Biochemist: The target is a bacterial ArsR family transcriptional regulator: MLTPVRLFKALSDETRLRCLALIGSGERCVCELTSALDLAQPKISRHLAQLRSSGVLLDRRQGQWVYYQINPALPDWASVILRETLAACAHEPRFVEDATPSEPQGDAACCA

The starting design is a 64-residue minibinder: QNVYAEFIYRSPNVTIYGEIFGNGIVQMYSKKVDESKPVSDEEMDRAFEEAFAKGLELVKKAKQ

Predicted structure:
């Protein structure tokens, strides 16, 4: 069961906030996150596992791909905190840069 | 779902369960050995790094 303490622990890390901001209202696979954040995959995988364990993220499998999304069943109080937290981050340079596509989309091999 | 292989990596306080998919993607999750005890960020990082390296090795062998 998600509690305020568990939510705040999940959100108290810049990398996890960056993952959540990139996922937003959609879905992302681990390779999209790895590319966008320019971090090693095991670091991203650890943070995704922590977000999944907290209940903030869900994963969905489709064929050979695993996608992560913000849990649509979050209680209202948690959804509000998450939305406001991400809104507060949205204008910071690191988060703006993360959201901006790097030049080439040449690697269409990554999931979608 | 096309899980090609599964593996387990054990450290003193955390076990990492890994799944390798047919496209070579490795998914990992952790479970604490003792749920009543915290695991440091350093041990968790090391466990995921070592488990990922094992997963990559298995993917490399599967492509041979």
């Amino acid at each position: 069961m998600l509690t305020p303490v568990r939510l705040f622990k999940a959100l108290s890390d810049e990398t996890r906030l960056r993952c959540l901001a990139l996922i937003g209202s959609g879905e992302r696979c681990v390779c999209e996150l790895t590319s966008a954040l320019d971090l090693a995959q095991p670091k991203i995988s650890r943070h995704l596992a922590q977000l999944r364990s907290s209940g903030v993220l869900l994963d969905r499998r489709q064929g050979q791909w695993v996608y992560y999304q913000i849990n649509p069943a979050l209680p209202d109080w948690a959804s509000v905190i998450l939305r406001e937290t991400l809104a507060a981050c949205a204008h910071e340079p690191r988060f703006v840069e993360d959201a901006t596509p790097s030049e080439p989309q040449g690697d269409a091999a990554c999931c979608a | 779902q096309n899980v090609y292989a599964e593996f387990i990596y054990r450290s003193p306080n955390v076990t990492i369960y890994g799944e390798i998919f047919g496209n070579g993607i490795v998914q990992m999750y952790s479970k604490k050995v003792d749920e009543s005890k915290p695991v440091s960020d350093e041990e968790m990082d090391r466990a995921f790094e070592e488990a990922f390296a094992k997963g990559l090795e298995l993917v490399k062998k599967a492509k041979q």

Where do they meet?

Structural biologist: The target's site combines helical residues (Val30, Cys31, Gln41, Pro42, Ser45, Arg46, Ala49, Arg52), strand residues (Asp59, Arg61, Trp65, Val66, Tyr68) and Gln64 in a loop. The binder faces it with its second and third strands, the loop between them, and its helix. All structures and binding outcomes here are computed, not measured.

Biochemist: If the starting design acquires Asn23Phe, which way would binding move?

Structural biologist: Asn23, in the binder's loop, rests against target Gln64 and hydrogen-bonds with it. Predicted binding stays about flat, so the start is retained. Phenylalanine finds no lasting partner and the binder shifts. Its Phe21 and Ile25 lose contacts while its N-terminal residues gain some, which may compensate.

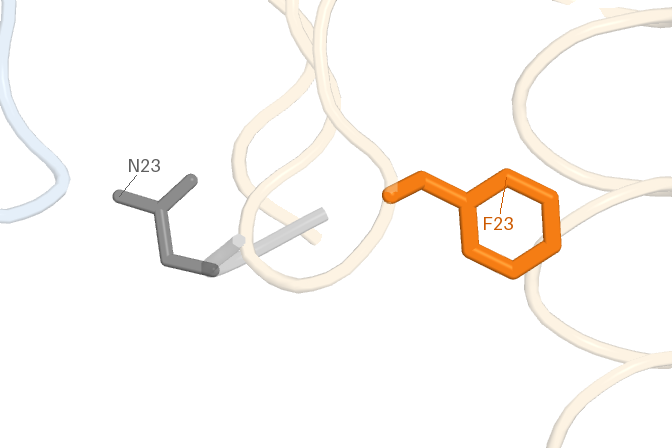
Asn23Phe, with the old binder overlaid on the new pose, old side chain gray and new orange; target residues, otherwise blue, are too distant to appear. Each close-up shows one of several predicted models, with close polar atoms joined by dashes; the description keeps to bonds found in a majority of the models.

Biochemist: Should Asn23His go into affinity maturation?

Structural biologist: It replaces the same partner of target Gln64. It is optional, since predicted binding hardly changes, and is left out. Histidine also makes no stable contact. The binder shifts again, and its Val3 and Tyr4 engage the target, perhaps offsetting losses at its Phe21 and Ile25.

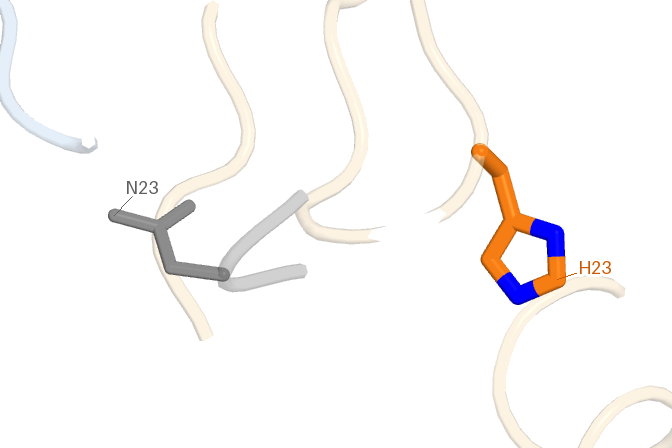
Asn23His, with the old binder overlaid on the new pose and no target residue near enough to show.

Biochemist: Briefly, how does Phe48Asp change binding?

Structural biologist: Phe48, on the binder's helix, lies against target Ser45 and Arg46. The substitution erodes predicted binding. The binder can no longer be placed reliably; a small, charged side chain is probably a poor replacement for the ring's broad packing surface.

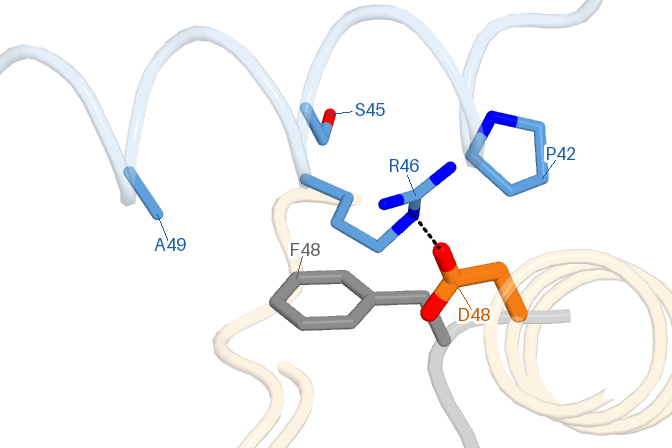
Phe48Asp beside target Pro42, Ser45, Arg46 and Ala49.

Biochemist: Suppose the binder takes Asp41Lys. Where does binding go?

Structural biologist: The binder's helical Asp41 only grazes target Arg46. Binding is predicted to fall. No dependable arrangement emerges, though repulsion between lysine and the nearby arginine is a plausible cause.

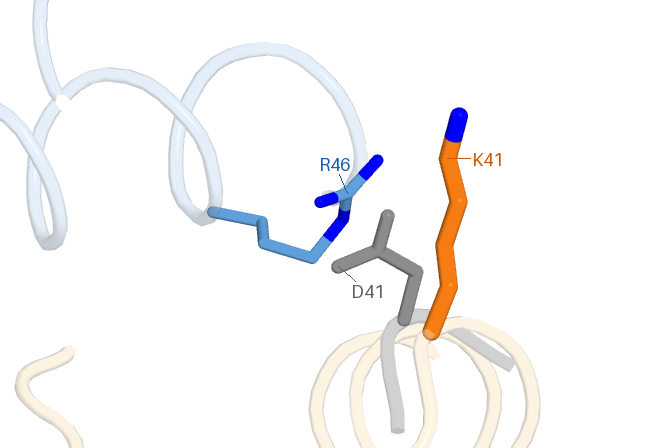
Asp41Lys beside target Arg46.

Biochemist: Does Asp45Met belong in a maturation round?

Structural biologist: Asp45, a turn along the binder's helix, packs against target Arg46 and forms a salt bridge with it. No, the substitution is expected to undermine binding. The new pose is uncertain, but methionine cannot pair with the arginine's charge, which may explain the loss.

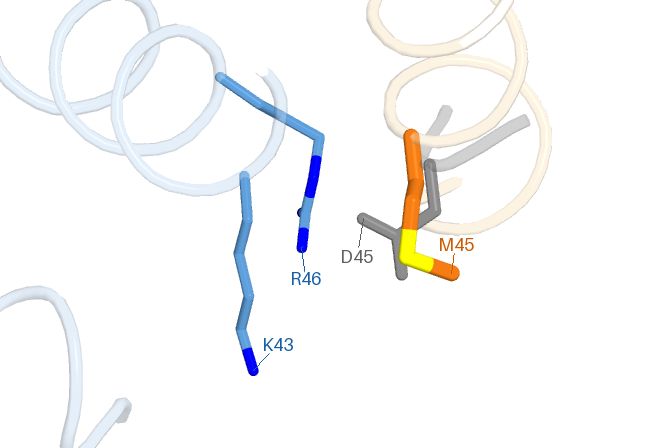
Asp45Met beside target Lys43 and Arg46.

Biochemist: What does Gln27Glu do?

Structural biologist: Gln27, on the binder's third strand, hydrogen-bonds to target Asp59 and touches Val66. The substitution greatly boosts predicted binding, giving the best design so far. Glutamate keeps target Val66 and hydrogen-bonds to Tyr68 instead, while binder Phe21 leaves target Arg61. The negative charge may suit the target's nearby Arg52 and Arg61, despite its Asp59.

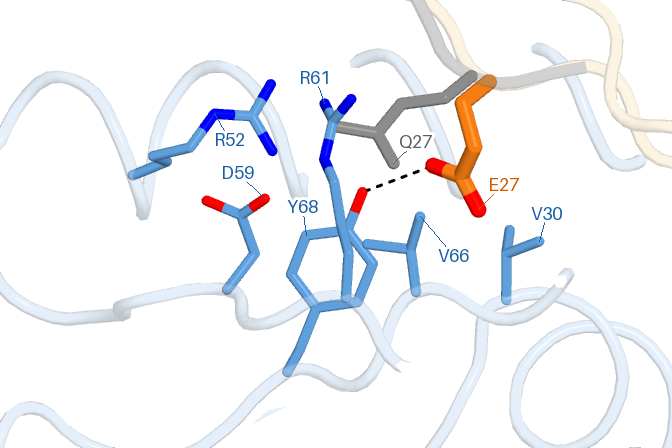
Gln27Glu among target Arg52, Asp59, Arg61, Val66 and Tyr68.

Biochemist: If that design also acquires Ile20Met, which way does binding move?

Structural biologist: Ile20, on the binder's second strand, has no persistent contact with the target. Predicted binding moves upward, and Met20 is carried forward. Methionine makes no stable contact either, but the binder repositions. Its Phe21 trades target Val66 for Trp65, its Asn23 switches a backbone hydrogen bond from target Gln64 to Gln41, and its Ile25 reaches target Val30. The benefit looks indirect, and the contacts don't show how methionine causes it.

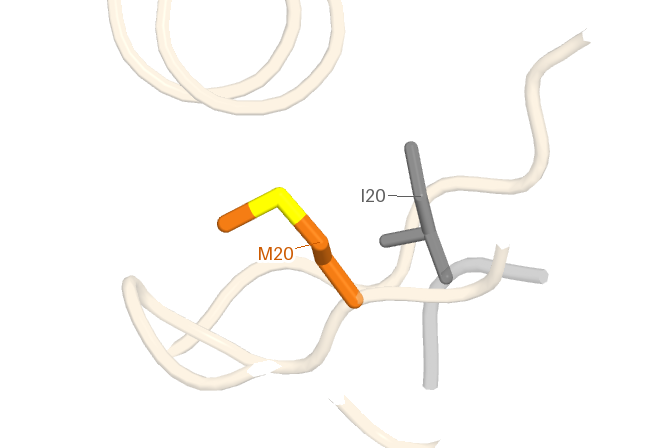
Ile20Met, with no target residue near enough to show.

Biochemist: Should Gly24Lys be included in maturation?

Structural biologist: Gly24, on the binder's third strand, just brushes target Gln41 and Trp65. Yes, modelled binding improves, so Lys24 joins Met20 and Glu27 in the best design so far. Lysine lies against target Cys31 and Trp65, although binder Met28 loses its packing with target Ser45. The long hydrocarbon stem probably supplies surface that glycine lacks.

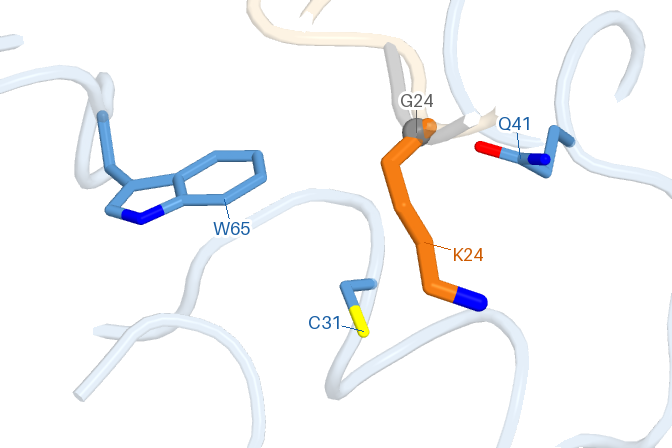
Gly24Lys beside target Cys31, Gln41 and Trp65.

Biochemist: How does Asn23Tyr affect that design?

Structural biologist: Binder Asn23 now makes a backbone hydrogen bond to target Gln41. The substitution sharply erodes predicted binding, and no convincing placement remains. Rings here are tolerated in the starting design, where the binder shifts, so perhaps the present arrangement cannot adjust to one so cheaply.

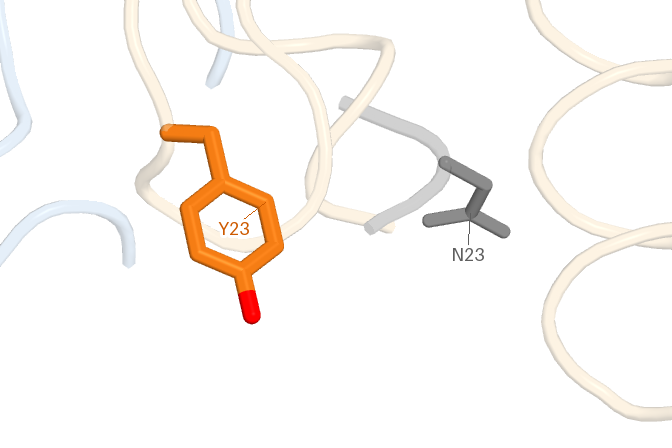
Asn23Tyr overlaid on the earlier design's pose, with no target residue near enough to show.

Biochemist: Imagine the best design so far with Phe48Tyr. Which direction does binding take?

Structural biologist: Binder Phe48 now covers target Pro42, Ser45 and Arg46. Predicted binding stays roughly level, and phenylalanine is retained. Tyrosine covers the same residues, suggesting that the ring does the work and the hydroxyl adds little.

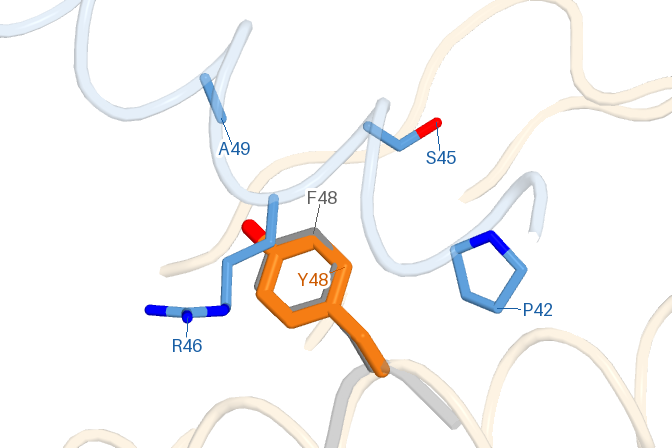
Phe48Tyr beside target Pro42, Ser45, Arg46 and Ala49.

Biochemist: Is Val26Tyr one for the maturation round?

Structural biologist: Val26, on the binder's third strand, nestles against target Gln64, Trp65 and Val66. No, it is predicted to undermine binding badly. Of those partners, tyrosine keeps only Trp65. Binder Glu27 and Met28 gain contacts, but its Asn23, Lys24 and Ile25 lose their holds on target Gln41, Trp65 and Val30, respectively. The larger side chain probably pushes this stretch out of position.

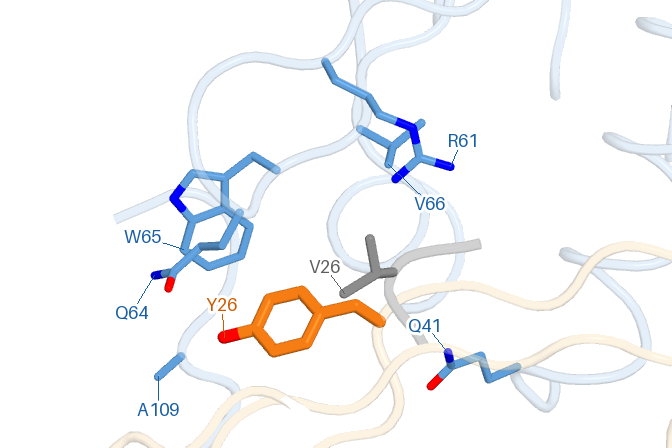
Val26Tyr among target Gln41, Arg61, Gln64, Trp65 and Val66.

Biochemist: Sum up the effect of Met28Ile.

Structural biologist: Met28, further along that binder strand, only skims target Ser45 and Ala49. The substitution severely weakens computed binding. Isoleucine skims the same residues, so the contacts don't explain the drop.

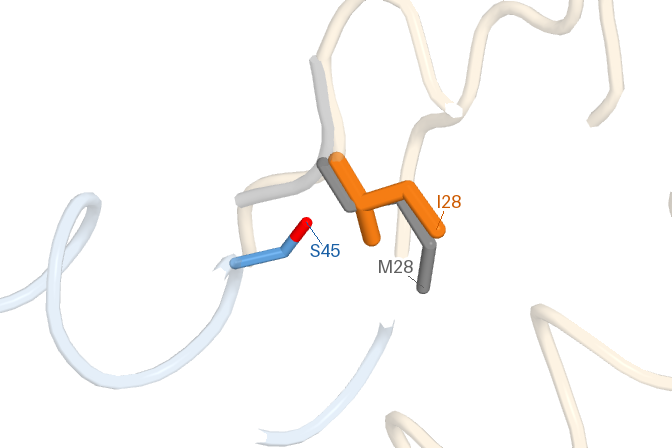
Met28Ile beside target Ser45.

Biochemist: Where would binding go with Gly22Asp?

Structural biologist: Gly22 sits in the binder's loop without a regular partner on the target. Probably nowhere: the prediction is about the same, and glycine stays. Aspartate finds no partner either, which may be why it is tolerated.

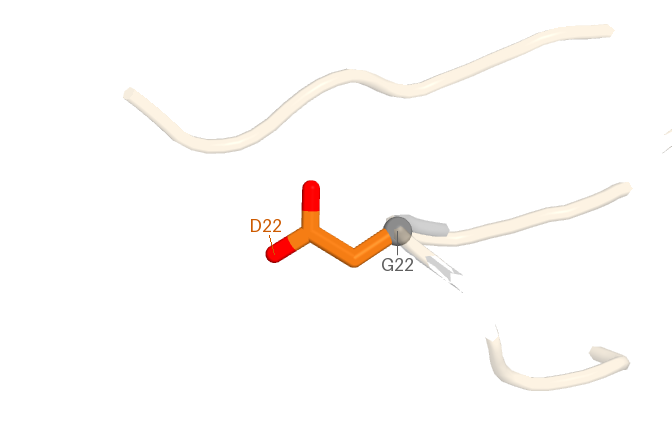
Gly22Asp, with no target residue near enough to show.

Biochemist: Should maturation take up Val26His?

Structural biologist: This again replaces the binder valine that meets target Gln64, Trp65 and Val66. No, predicted binding is far weaker. Histidine retains only Trp65 from that patch. Binder Met28 gains packing, but binder Asn23 loses target Gln41, and binder Ile25 loses target Val30 and Pro42. As with tyrosine, a ring seems to fit poorly where compact valine sits.

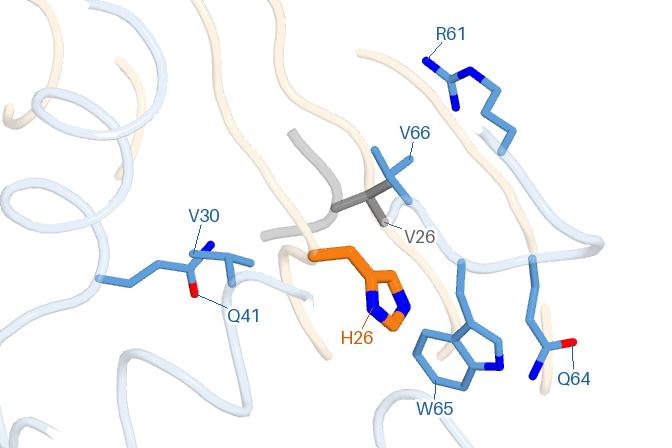
Val26His among target Val30, Gln41, Arg61, Gln64, Trp65 and Val66.

Biochemist: What does Asn23Ser do to binding, in short?

Structural biologist: Binder Asn23 contributes that backbone hydrogen bond to target Gln41. The substitution leaves predicted binding much as it is, and is not adopted. Serine preserves the bond, so in this pose a small side chain appears sufficient, with no particular need for the amide.

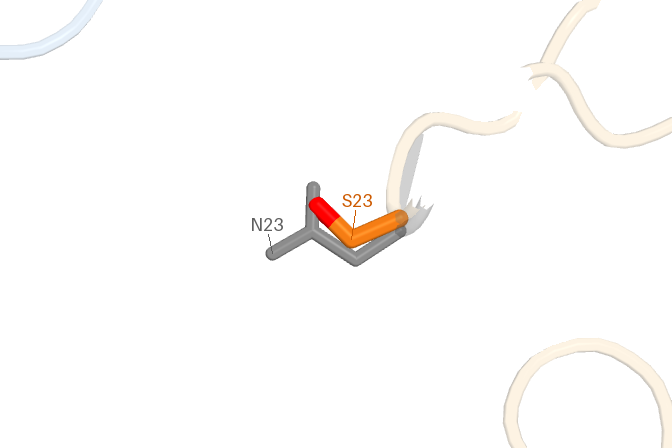
Asn23Ser, with no target residue near enough to show.

Biochemist: If the best design so far acquires Ile25Gly, how does binding move?

Structural biologist: Ile25, on the binder's third strand, contacts target Val30, Gln41, Pro42 and Ser45, with a backbone hydrogen bond to Gln41. Predicted binding moves steeply downward. The binder has no well-defined position afterward. Glycine removes the hydrophobic side chain and may also loosen the strand that presents the hydrogen bond.

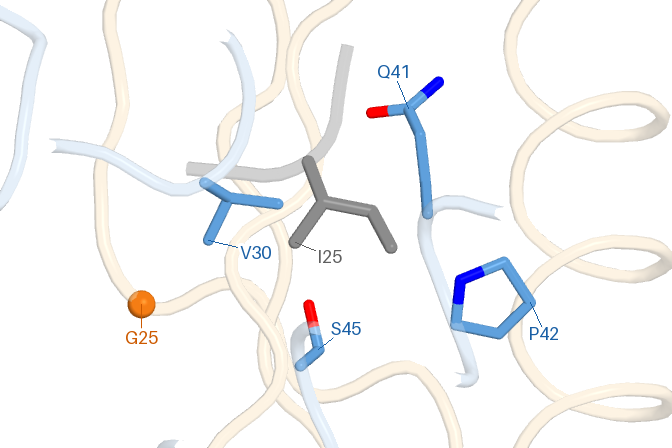
Ile25Gly overlaid on the earlier design's pose, beside target Val30, Gln41, Pro42 and Ser45.

Biochemist: Would you put Asp45Pro into maturation?

Structural biologist: Binder Asp45 still has its packing and salt bridge with target Arg46. No, the expected loss of binding is large. Proline touches the arginine but cannot pair with its charge. The binder shifts, its Asn23 losing the bond to target Gln41 and its Ile25 losing packing with target Val30 and Gln41. As with methionine, the missing charge probably matters, and proline may also distort the helix.

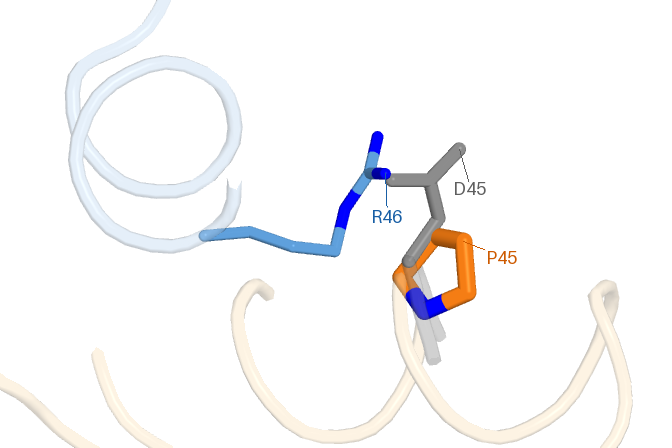
Asp45Pro beside target Arg46.

Biochemist: Describe briefly how Phe48Leu changes binding.

Structural biologist: The binder's ring here spans target Pro42, Ser45 and Arg46. The substitution strongly erodes modelled binding. Leucine reaches only the arginine, and new contacts from binder Glu27, Met28 and Asp41 apparently fail to compensate. Taken with aspartate and tyrosine, this suggests that the patch needs a broad aromatic face, and that hydrophobicity alone is insufficient.

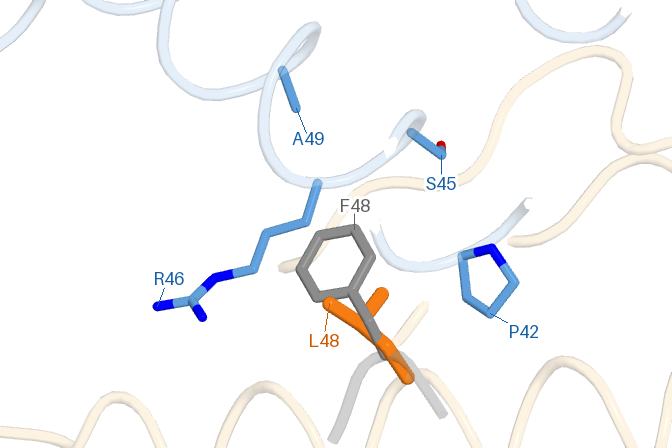
Phe48Leu beside target Pro42, Ser45, Arg46 and Ala49.

Biochemist: Which design comes out best overall?

Structural biologist: The one combining Ile20Met, Gly24Lys and Gln27Glu. It is predicted to bind far better than the start, with a confidently modelled interface: QNVYAEFIYRSPNVTIYGEMFGNKIVEMYSKKVDESKPVSDEEMDRAFEEAFAKGLELVKKAKQ

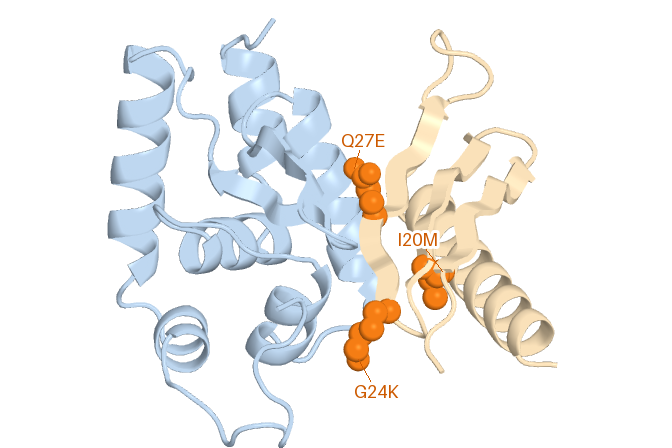
The final complex, with the target pale blue, the binder pale orange and side chains that differ from the start as orange spheres.

Biochemist: So what does this target want from a binder?

Structural biologist: The predictions favor a closely fitted third strand. That means a long side chain such as Lys24 against target Cys31 and Trp65, hydrophobic Ile25 against target Val30, Gln41, Pro42 and Ser45, and compact Val26 against target Gln64, Trp65 and Val66. They also favor glutamate at binder position 27, which in the final model forms a salt bridge with target Arg52 despite lying near Asp59.

On the binder's helix, they favor acidic Asp41 and Asp45 around target Arg46, and phenylalanine or tyrosine at position 48. Methionine is preferred over isoleucine at binder positions 20 and 28, for unclear reasons. Binder Glu19 pairs with target Arg61, and binder Phe21, Met44 and Phe52 add packing, though no substitution tests these positions.

In this pose, the predictions argue against tyrosine at binder position 23, glycine at 25, rings at 26, lysine at 41, losing the acid at 45, and giving up the aromatic ring at 48.